Designing a nanobody against an HNH endonuclease

Our target is an HNH endonuclease from Gammaproteobacteria, or possibly one domain of it. The site spans several helices and their connecting loops, and it mixes tyrosines with acidic and basic side chains.

Here is the target: MAAKTIKEINNKYSYTDENPGGKTDASLVSCAQCENYNELQYIYNEKLKPYIDKSKFTEQKAITALEETCNELKNPRKRTDFYKTLSTKLNITIE

And here is the starting binder, a nanobody of 113 residues: QVQLQESGGGLVQPGGSLRLSCAASGTTISILIMGWYRQAPGKERELVASIKGSRRIYYAESVEGRFTISRDNVKNTLYLQMNSLKPEDTAMYYCRDYLHESWGQGTQVTVSS

Predicted starting complex, target first:
Amino acid sequence: MAAKTIKEINNKYSYTDENPGGKTDASLVSCAQCENYNELQYIYNEKLKPYIDKSKFTEQKAITALEETCNELKNPRKRTDFYKTLSTKLNITIE
Amino acid sequence: QVQLQESGGGLVQPGGSLRLSCAASGTTISILIMGWYRQAPGKERELVASIKGSRRIYYAESVEGRFTISRDNVKNTLYLQMNSLKPEDTAMYYCRDYLHESWGQGTQVTVSS
């Protein structure tokens, strides 16, 4: 069944030291919840929510796109690749 | 979009200190994933420090122990405290917002005797 919330996406992944911090950490996207840091929630709020507010696509379509992107891109997920994939799925430009 | 404005650079003697600021503004503001880079003449831009979320901090080996990255979420401002400055720290310093893929215009730091 498709995820209906970002938490349901996060629950499909375990945060591990695959993202060990260090030089590249800020450039990677984790699909798991890391302590009080949730990358998918921040991407949703900052990059997708404005389009939902303008009725470009629905919340469920945004969550589905996030879920599909997490599944299609293997860890480590470069942020630039994540944004490109989302942009294609939602027919928007994320910069 | 997020716009970034660096400040606080200048001329300083070796051993001195400077505090760089990077103020973020725009229609959507989040500074949770940020970094400081520097570029000396003829060199590639290099990562100096980054902060991701509350506690995931990275420092380049050349600045660890001397530089401190910090963030004020109320002011939407990223800081770099630079202590014990050396001539090799001379560079243009840039802040980066990774979430929004944005860069500032840079602020010059010059350390000379």
């Amino acid at each position: 069944m498709a995820a209906k919330t970002i938490k349901e996406i996060n629950n499909k992944y375990s945060y591990t030291d695959e993202n060990p911090g260090g030089k590249t950490d800020a450039s990677l996207v984790s699909c798991a919840q890391c302590e009080n840091y949730n990358e998918l929630q921040y991407i949703y709020n900052e990059k997708l929510k404005p389009y939902i507010d303008k009725s470009k696509f629905t919340e469920q379509k945004a969550i589905t796109a996030l879920e599909e992107t997490c599944n299609e891109l293997k860890n480590p997920r470069k942020r630039t690749d994540f944004y490109k994939t989302l942009s294609t799925k939602l027919n928007i430009t994320i910069e | 979009q997020v716009q970034l404005q660096e400040s606080g650079g200048g001329l300083v003697q070796p051993g001195g200190s400077l505090r760089l600021s990077c103020a973020a503004s725009g229609t959507t503001i989040s500074i949770l994933i940020m970094g400081w880079y520097r570029q000396a003449p003829g060199k590639e831009r290099e990562l100096v420090a980054s902060i991701k979320g509350s506690r995931r901090i990275y420092y380049a080996e050349s600045v660890e122990g001397r530089f401190t990255i910090s963030r004020d979420n109320v002011k939407n401002t990223l800081y770099l405290q630079m202590n014990s400055l050396k001539p090799e720290d001379t560079a243009m310093y840039y802040c980066r917002d990774y979430l929004h893929e944005s860069w500032g215009q840079g602020t010059q730091v010059t350390v000379s005797s």

Every structure here is predicted, and every binding outcome is inferred from those predictions rather than measured. Residues are numbered sequentially along each chain, without an antibody numbering scheme.

At the start, the binder's CDR1 loop lies against target Ala26, Tyr37, Tyr42 and Glu46. CDR2 brings positive charges to target Asp25, and CDR3 rests on the helix bearing target Tyr42, Ile43 and Glu46. Each step makes one or two swaps in the best binder so far, which we call the baseline.

1. We begin with Arg56→Lys in CDR2, whose predicted binding is weaker than that of the baseline. The arginine forms a salt bridge with target Asp25 and hydrogen-bonds to target Tyr15 and the backbone of Asn19. With lysine, the binder cannot be placed reliably. Charge alone seems insufficient, perhaps because arginine's broad guanidinium group can reach several partners at once. We keep Arg56.

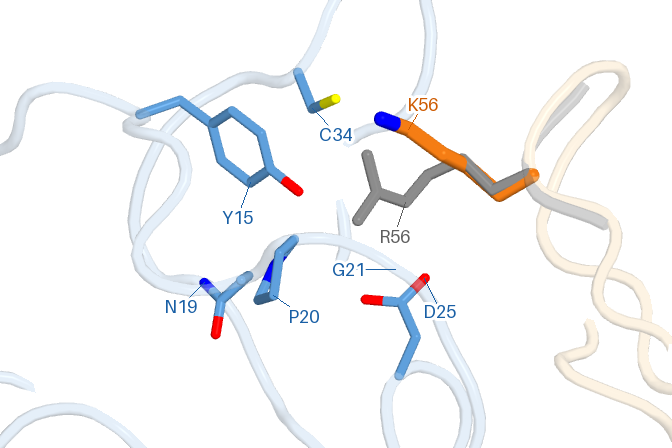
Arg56→Lys, overlaid on the earlier pose, with the old side chain gray, the new one orange and target residues, including Tyr15, Asn19 and Asp25, blue. Throughout, dashed lines are the polar contacts of just the one model drawn; some don't hold up in repeat predictions, and the text doesn't count them.

2. If we make Ile33→Pro in CDR1, binding is likely to be far better. Both side chains sit against target Ala26 and Tyr37, so the visible differences lie elsewhere. Binder Ile31 now meets target Asn36, Tyr37 and Tyr42, while binder Thr28 leaves target Glu46. Binder Lys52 loses its salt bridge to target Glu39 but also escapes the like charge of target Arg79. Proline restricts the backbone, and may hold the loop in a shape that suits this surface. This becomes the baseline.

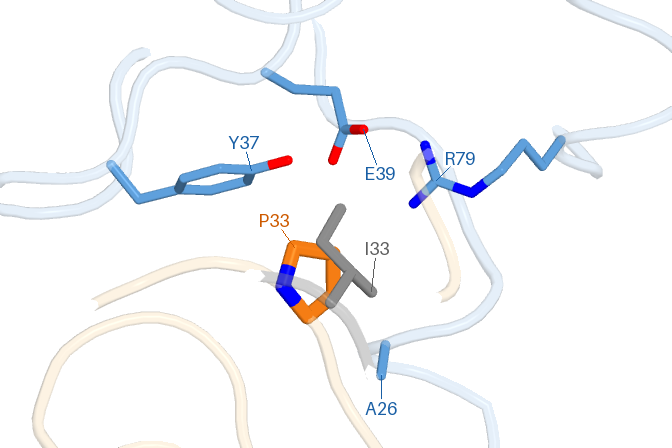
Ile33→Pro beside target Ala26, Tyr37, Glu39 and Arg79.

3. What Lys52→Arg in CDR2 does to predicted binding is reduce it. The lysine lies against target Asp25 and Tyr37 and hydrogen-bonds to the Asp25 backbone. Arginine forms salt bridges with target Asp25 and Glu39, which looks attractive, but it also comes close to target Arg79. That repulsion, or the extra bulk, may outweigh the gains, and Lys52 stays.

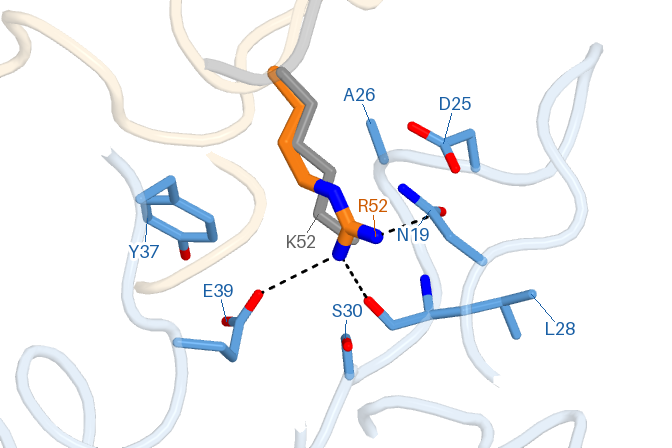
Lys52→Arg among target Asp25, Leu28, Tyr37 and Glu39.

4. In this binder, Pro33→Gly together with Lys52→His is predicted to reduce binding greatly. The original residues both touch target Tyr37, with the proline also on Ala26 and the lysine on Asp25. The variant has no trustworthy bound arrangement. Glycine may loosen CDR1, and histidine may lack the lysine's reach, but we cannot separate their effects. Neither is kept.

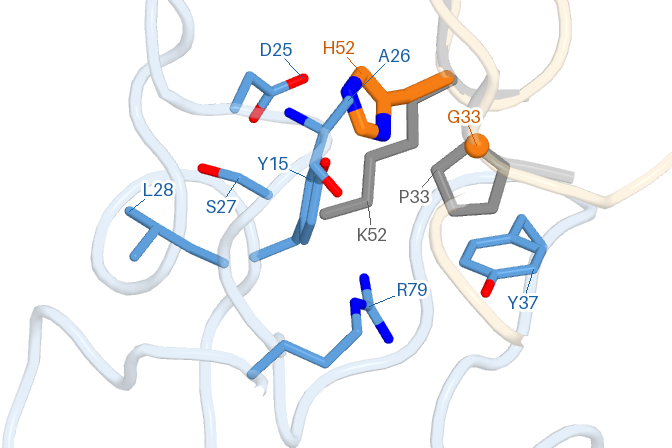
Pro33→Gly and Lys52→His, overlaid on the earlier pose, near target Asp25, Ala26 and Tyr37.

5. Next is Gly53→Met in CDR2, and its computed binding is far weaker than the baseline's. The glycine only grazes target Asn36 and Tyr37, and with methionine the docking becomes uncertain. There may be no room for a long side chain, or the loop may need a backbone shape that favors glycine. We keep Gly53.

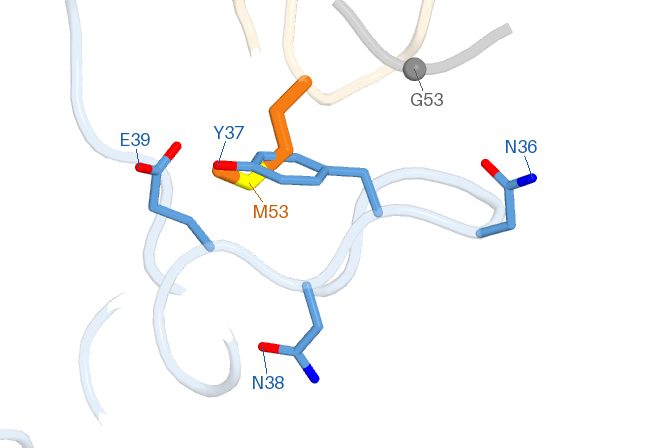
Gly53→Met, overlaid on the earlier pose, near target Asn36 and Tyr37.

6. If Ser54→Glu is made next door, binding is likely to be comparable. The serine hydrogen-bonds to target Asn36, whereas glutamate only brushes target Glu35 and Asn36. That bond apparently contributes little here, and the baseline stays as it is.

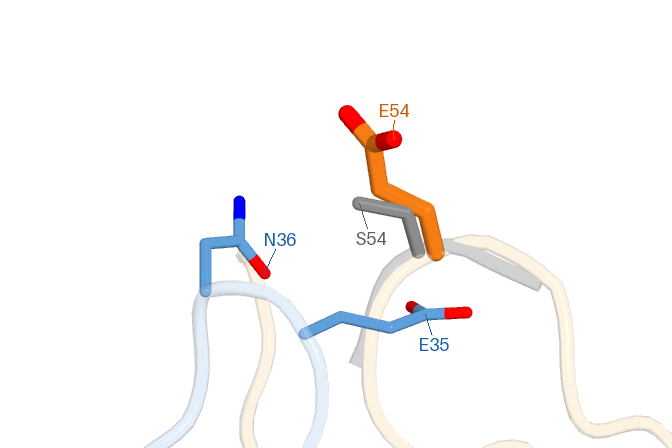
Ser54→Glu beside target Glu35 and Asn36.

7. What Tyr58→Leu in CDR2 does is sharply lower the predicted binding. The tyrosine lies against target Gly22 and Lys23, and the leucine variant finds no dependable placement. A flat ring can cover the backbone exposed at a glycine, which a branched leucine probably does less well. Tyr58 stays.

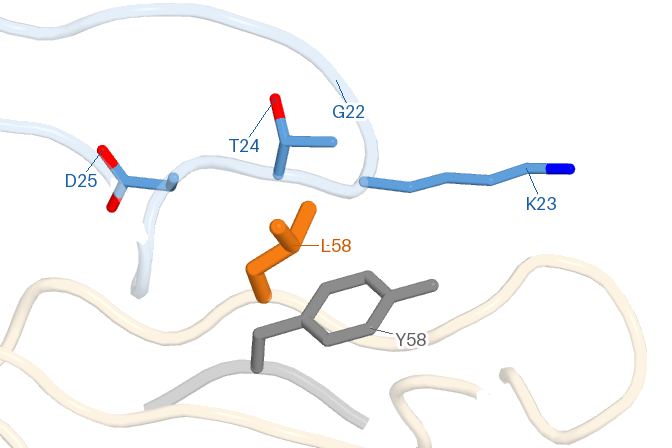
Tyr58→Leu beside target Gly22, Lys23, Thr24 and Asp25.

8. In CDR3, Leu99→Phe boosts the modelled binding. Leucine nestles against target Tyr42, Ile43 and Glu46, and its backbone hydrogen-bonds to target Tyr83. Phenylalanine retains all of that and extends to target Lys47, so the larger ring plausibly fills this patch more completely. Elsewhere, binder Ser54 gains a backbone hydrogen bond to target Asn36. We carry Phe99 forward alongside Pro33.

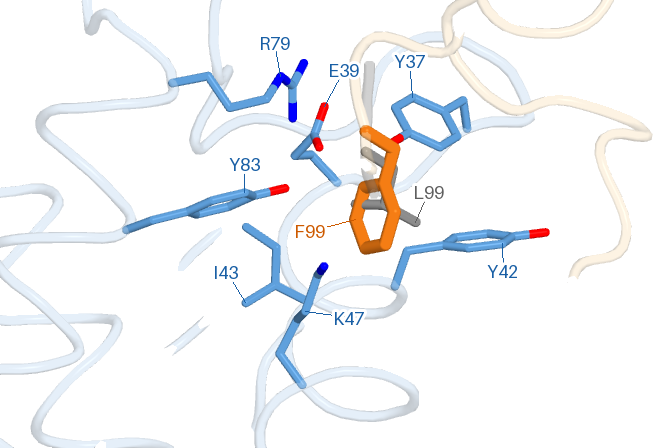
Leu99→Phe among target Tyr42, Ile43, Lys47 and Tyr83.

9. We now assess Lys52→Arg with Phe99 in place, and predicted binding is weaker than the baseline's. Arginine keeps the lysine's hydrogen bonds to the target backbone at Asp25 and Leu28, and adds a bond to target Asn19 and salt bridges to Asp25 and Glu39. Yet it again approaches target Arg79. Binder Ser54 also loses its backbone bond to target Asn36, and binder Arg56 leaves target Glu35. Extra salt bridges need not pay for what changes around them, and we keep the lysine.

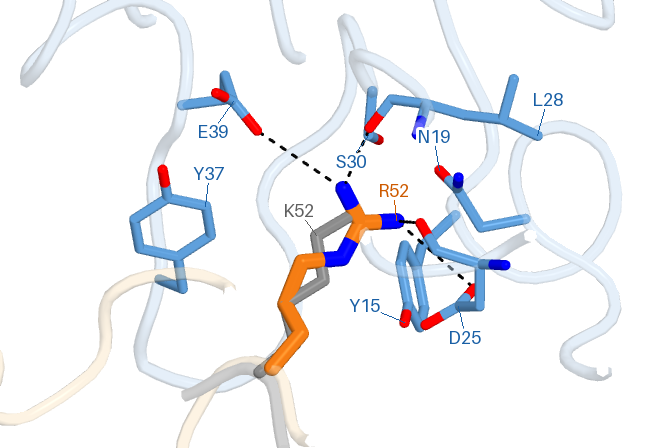
Lys52→Arg among target Asn19, Asp25, Leu28 and Glu39.

10. If we combine Thr27→Ala in CDR1 with Phe99→Tyr, binding is likely to be far poorer. The threonine only skims target Glu46, and alanine makes no lasting contact. The tyrosine hydrogen-bonds to the backbone of target Tyr42 and Ile43, but gives up the packing on Ile43 and the backbone bond to target Tyr83. Binder Tyr98 and Glu101 also lose their contacts with target Arg79 and Tyr83, respectively. The added hydroxyl may displace CDR3, although this pair does not isolate it. Both swaps are dropped.

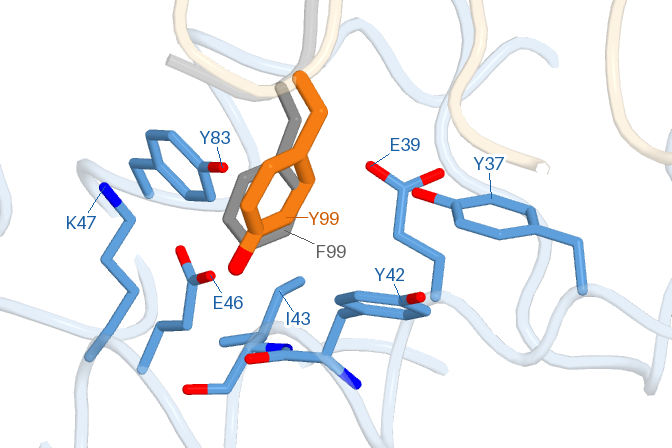
Phe99→Tyr among target Tyr42, Ile43, Glu46 and Lys47.

11. The effect of Ile31→Gly in CDR1 is to reduce predicted binding. Isoleucine covers target Asn36, Tyr37 and Tyr42, while glycine scarcely reaches the tyrosines. Binder Lys52 also ends up near the positive charge of target Arg79. Lost packing with nothing to replace it is a plausible cause, and the baseline is unchanged.

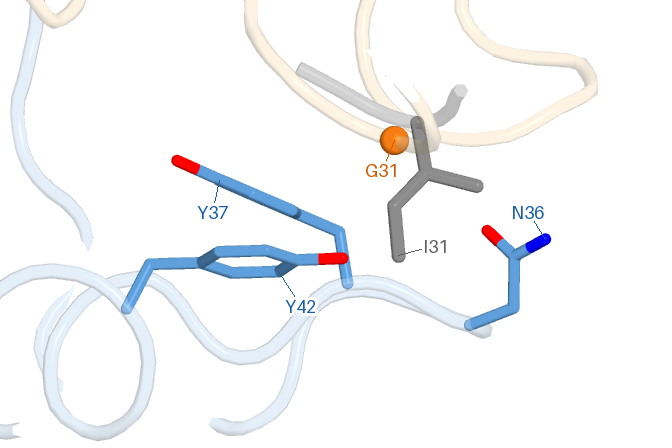
Ile31→Gly beside target Asn36, Tyr37 and Tyr42.

12. In this binder, Phe99→Gln is expected to reduce binding severely. Glutamine hydrogen-bonds to target Tyr37, Glu39 and Tyr83 and still touches Tyr42, but it abandons the ring's packing against target Ile43, Glu46 and Lys47. Binder His100 switches its hydrogen bond from target Glu46 to Tyr42, and binder Tyr98 loses its bond to target Arg79. Polar contacts seem a poor substitute for a nonpolar side chain here, so Phe99 stays.

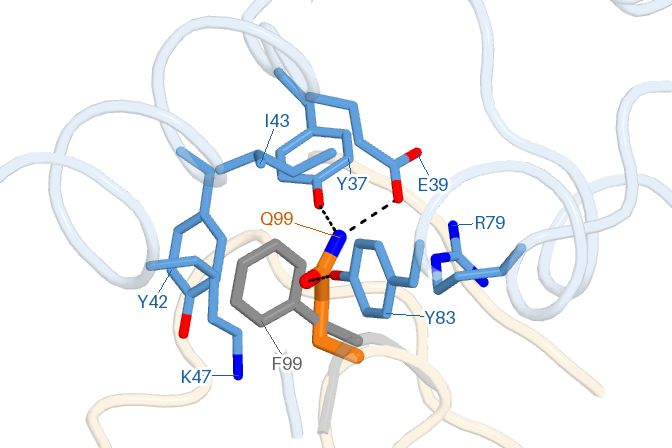
Phe99→Gln among target Tyr37, Glu39, Tyr42 and Tyr83.

13. Next comes Ile31→Gly together with Ser54→Glu, and the predicted binding is stronger than the baseline's. Glycine again gives up the isoleucine's packing. This time, however, the glutamate rests against target Asn36 in place of the serine's hydrogen bonds, and binder Glu54 and Arg55 both make backbone hydrogen bonds to target Glu35. Binder Ser30 gains a bond to target Asn36, and binder Lys52 settles against target Tyr15. In exchange, binder Phe99 and Glu101 lose contact with target Tyr83, and binder Arg56 with target Glu35. Remember that the glycine alone is unfavorable, and the glutamate alone is neutral on an earlier baseline. Together they may let CDR1 and CDR2 resettle around this target loop, and we carry both forward.

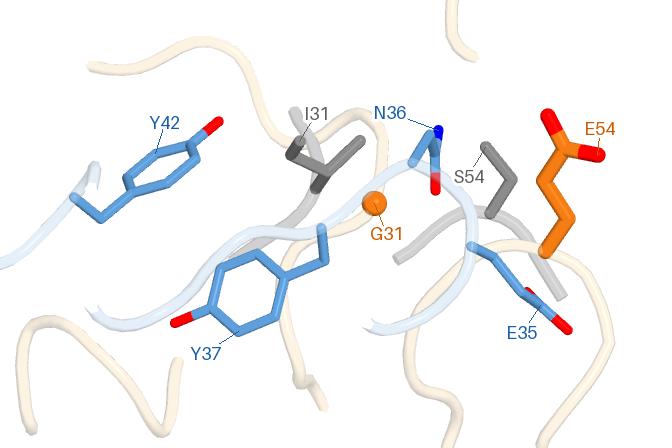
Ile31→Gly and Ser54→Glu beside target Glu35, Asn36, Tyr37 and Tyr42.

14. If Tyr98→Arg is made in CDR3, binding is likely to be far poorer. The tyrosine lies over target Ala26 and Ser27, with a backbone hydrogen bond to target Arg79. The arginine variant yields no reliable complex, so we can only suspect the loss of the ring or the added positive charge near Arg79. We keep Tyr98.

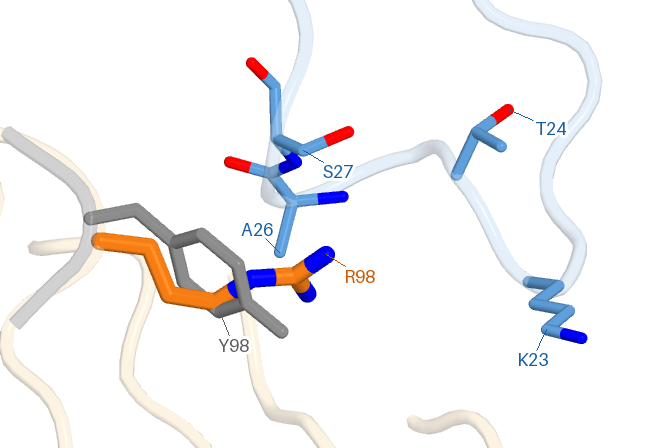
Tyr98→Arg, overlaid on the earlier pose, near target Lys23, Ala26 and Ser27.

15. What Lys52→Asn and Tyr98→Asp jointly do to computed binding is weaken it greatly. By now the lysine threads among target Tyr15, Asp25, Cys34 and Tyr37, hydrogen-bonding to Tyr15 and the backbone of Asp25 and Leu28. Asparagine is probably too short for that, and aspartate offers no ring to cover target Ala26 and Ser27. The variant's placement is too uncertain to show which matters more, and both swaps are discarded.

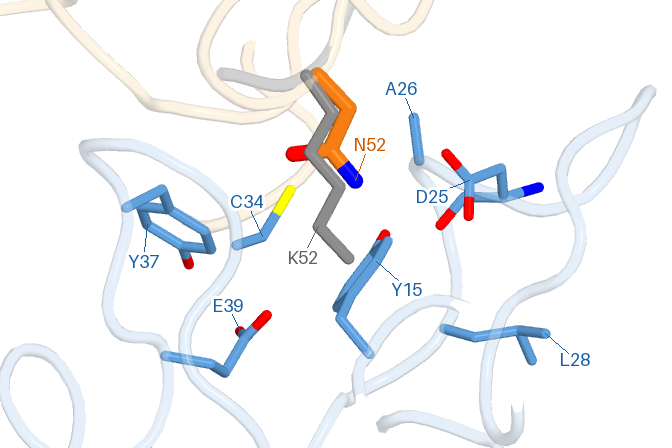
Lys52→Asn, overlaid on the earlier pose, among target Tyr15, Asp25, Leu28 and Tyr37.

16. In CDR1, Ser30→Asp leaves predicted binding essentially unaltered. Either side chain hydrogen-bonds to target Asn36, which suggests that a small polar group suffices and the charge adds little. The binder keeps its serine.

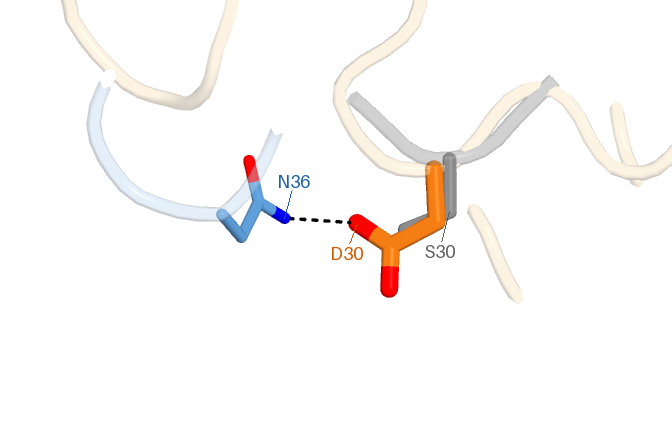
Ser30→Asp beside target Asn36.

17. Here we assess Gly31→Val with Tyr98→Phe, and modelled binding is weaker than the baseline's. Phenylalanine keeps the tyrosine's contacts with target Ala26, Ser27 and Arg79. Valine restores packing against target Asn36, Tyr37 and Tyr42, and binder Phe99 regains its backbone bond to target Tyr83. However, binder Ser30 and Glu54 lose contacts with target Asn36, and binder Lys52 loses its packing against target Tyr15. Valine may undo part of the arrangement from step 13, but the missing hydroxyl could also matter. Neither swap is kept.

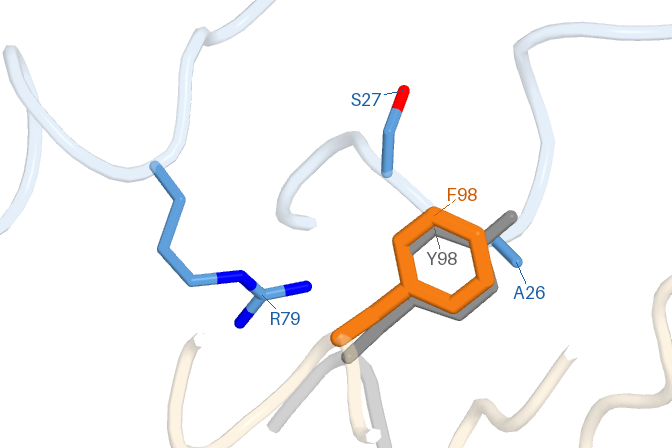
Tyr98→Phe beside target Ala26, Ser27 and Arg79.

The best design overall is therefore the one from step 13. It carries Ile31→Gly, Ile33→Pro, Ser54→Glu and Leu99→Phe, its interface is modelled with confidence, and its predicted binding is far better than at the start.

Here is its sequence: QVQLQESGGGLVQPGGSLRLSCAASGTTISGLPMGWYRQAPGKERELVASIKGERRIYYAESVEGRFTISRDNVKNTLYLQMNSLKPEDTAMYYCRDYFHESWGQGTQVTVSS

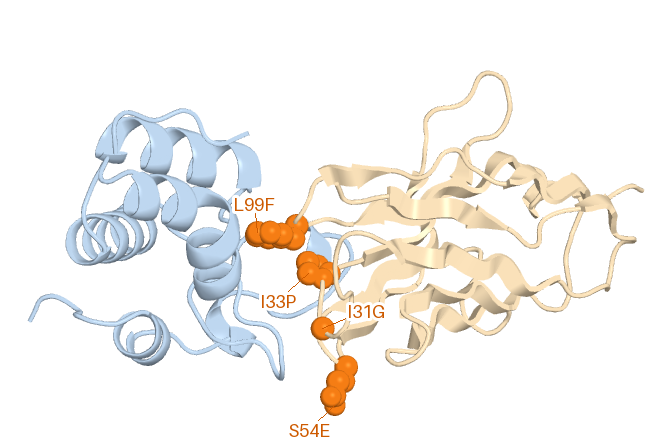
The whole final complex, with the target pale blue, the binder pale orange and the side chains that differ from the start as orange spheres.

So what does this target want from a binder? Around target Asp25, the predictions favor lysine at binder position 52 and arginine at 56, and the two kinds of positive charge are not interchangeable. They favor aromatic rings on either side, with binder Tyr58 over target Gly22 and Lys23, binder Tyr98 over target Ala26 and Ser27, and binder Phe99 against the helix bearing target Tyr42 and Ile43.

Along the target loop from Glu35 to Tyr37, shape appears to matter most. There the predictions favor binder Pro33 and Gly53, and Gly31 when it is paired with Glu54, while binder position 30 accepts serine or aspartate.

They disfavor methionine at binder position 53, leucine at 58, arginine at 98 and a polar side chain such as glutamine at 99. They also caution against bringing positive charge close to target Arg79, even when it comes with new salt bridges.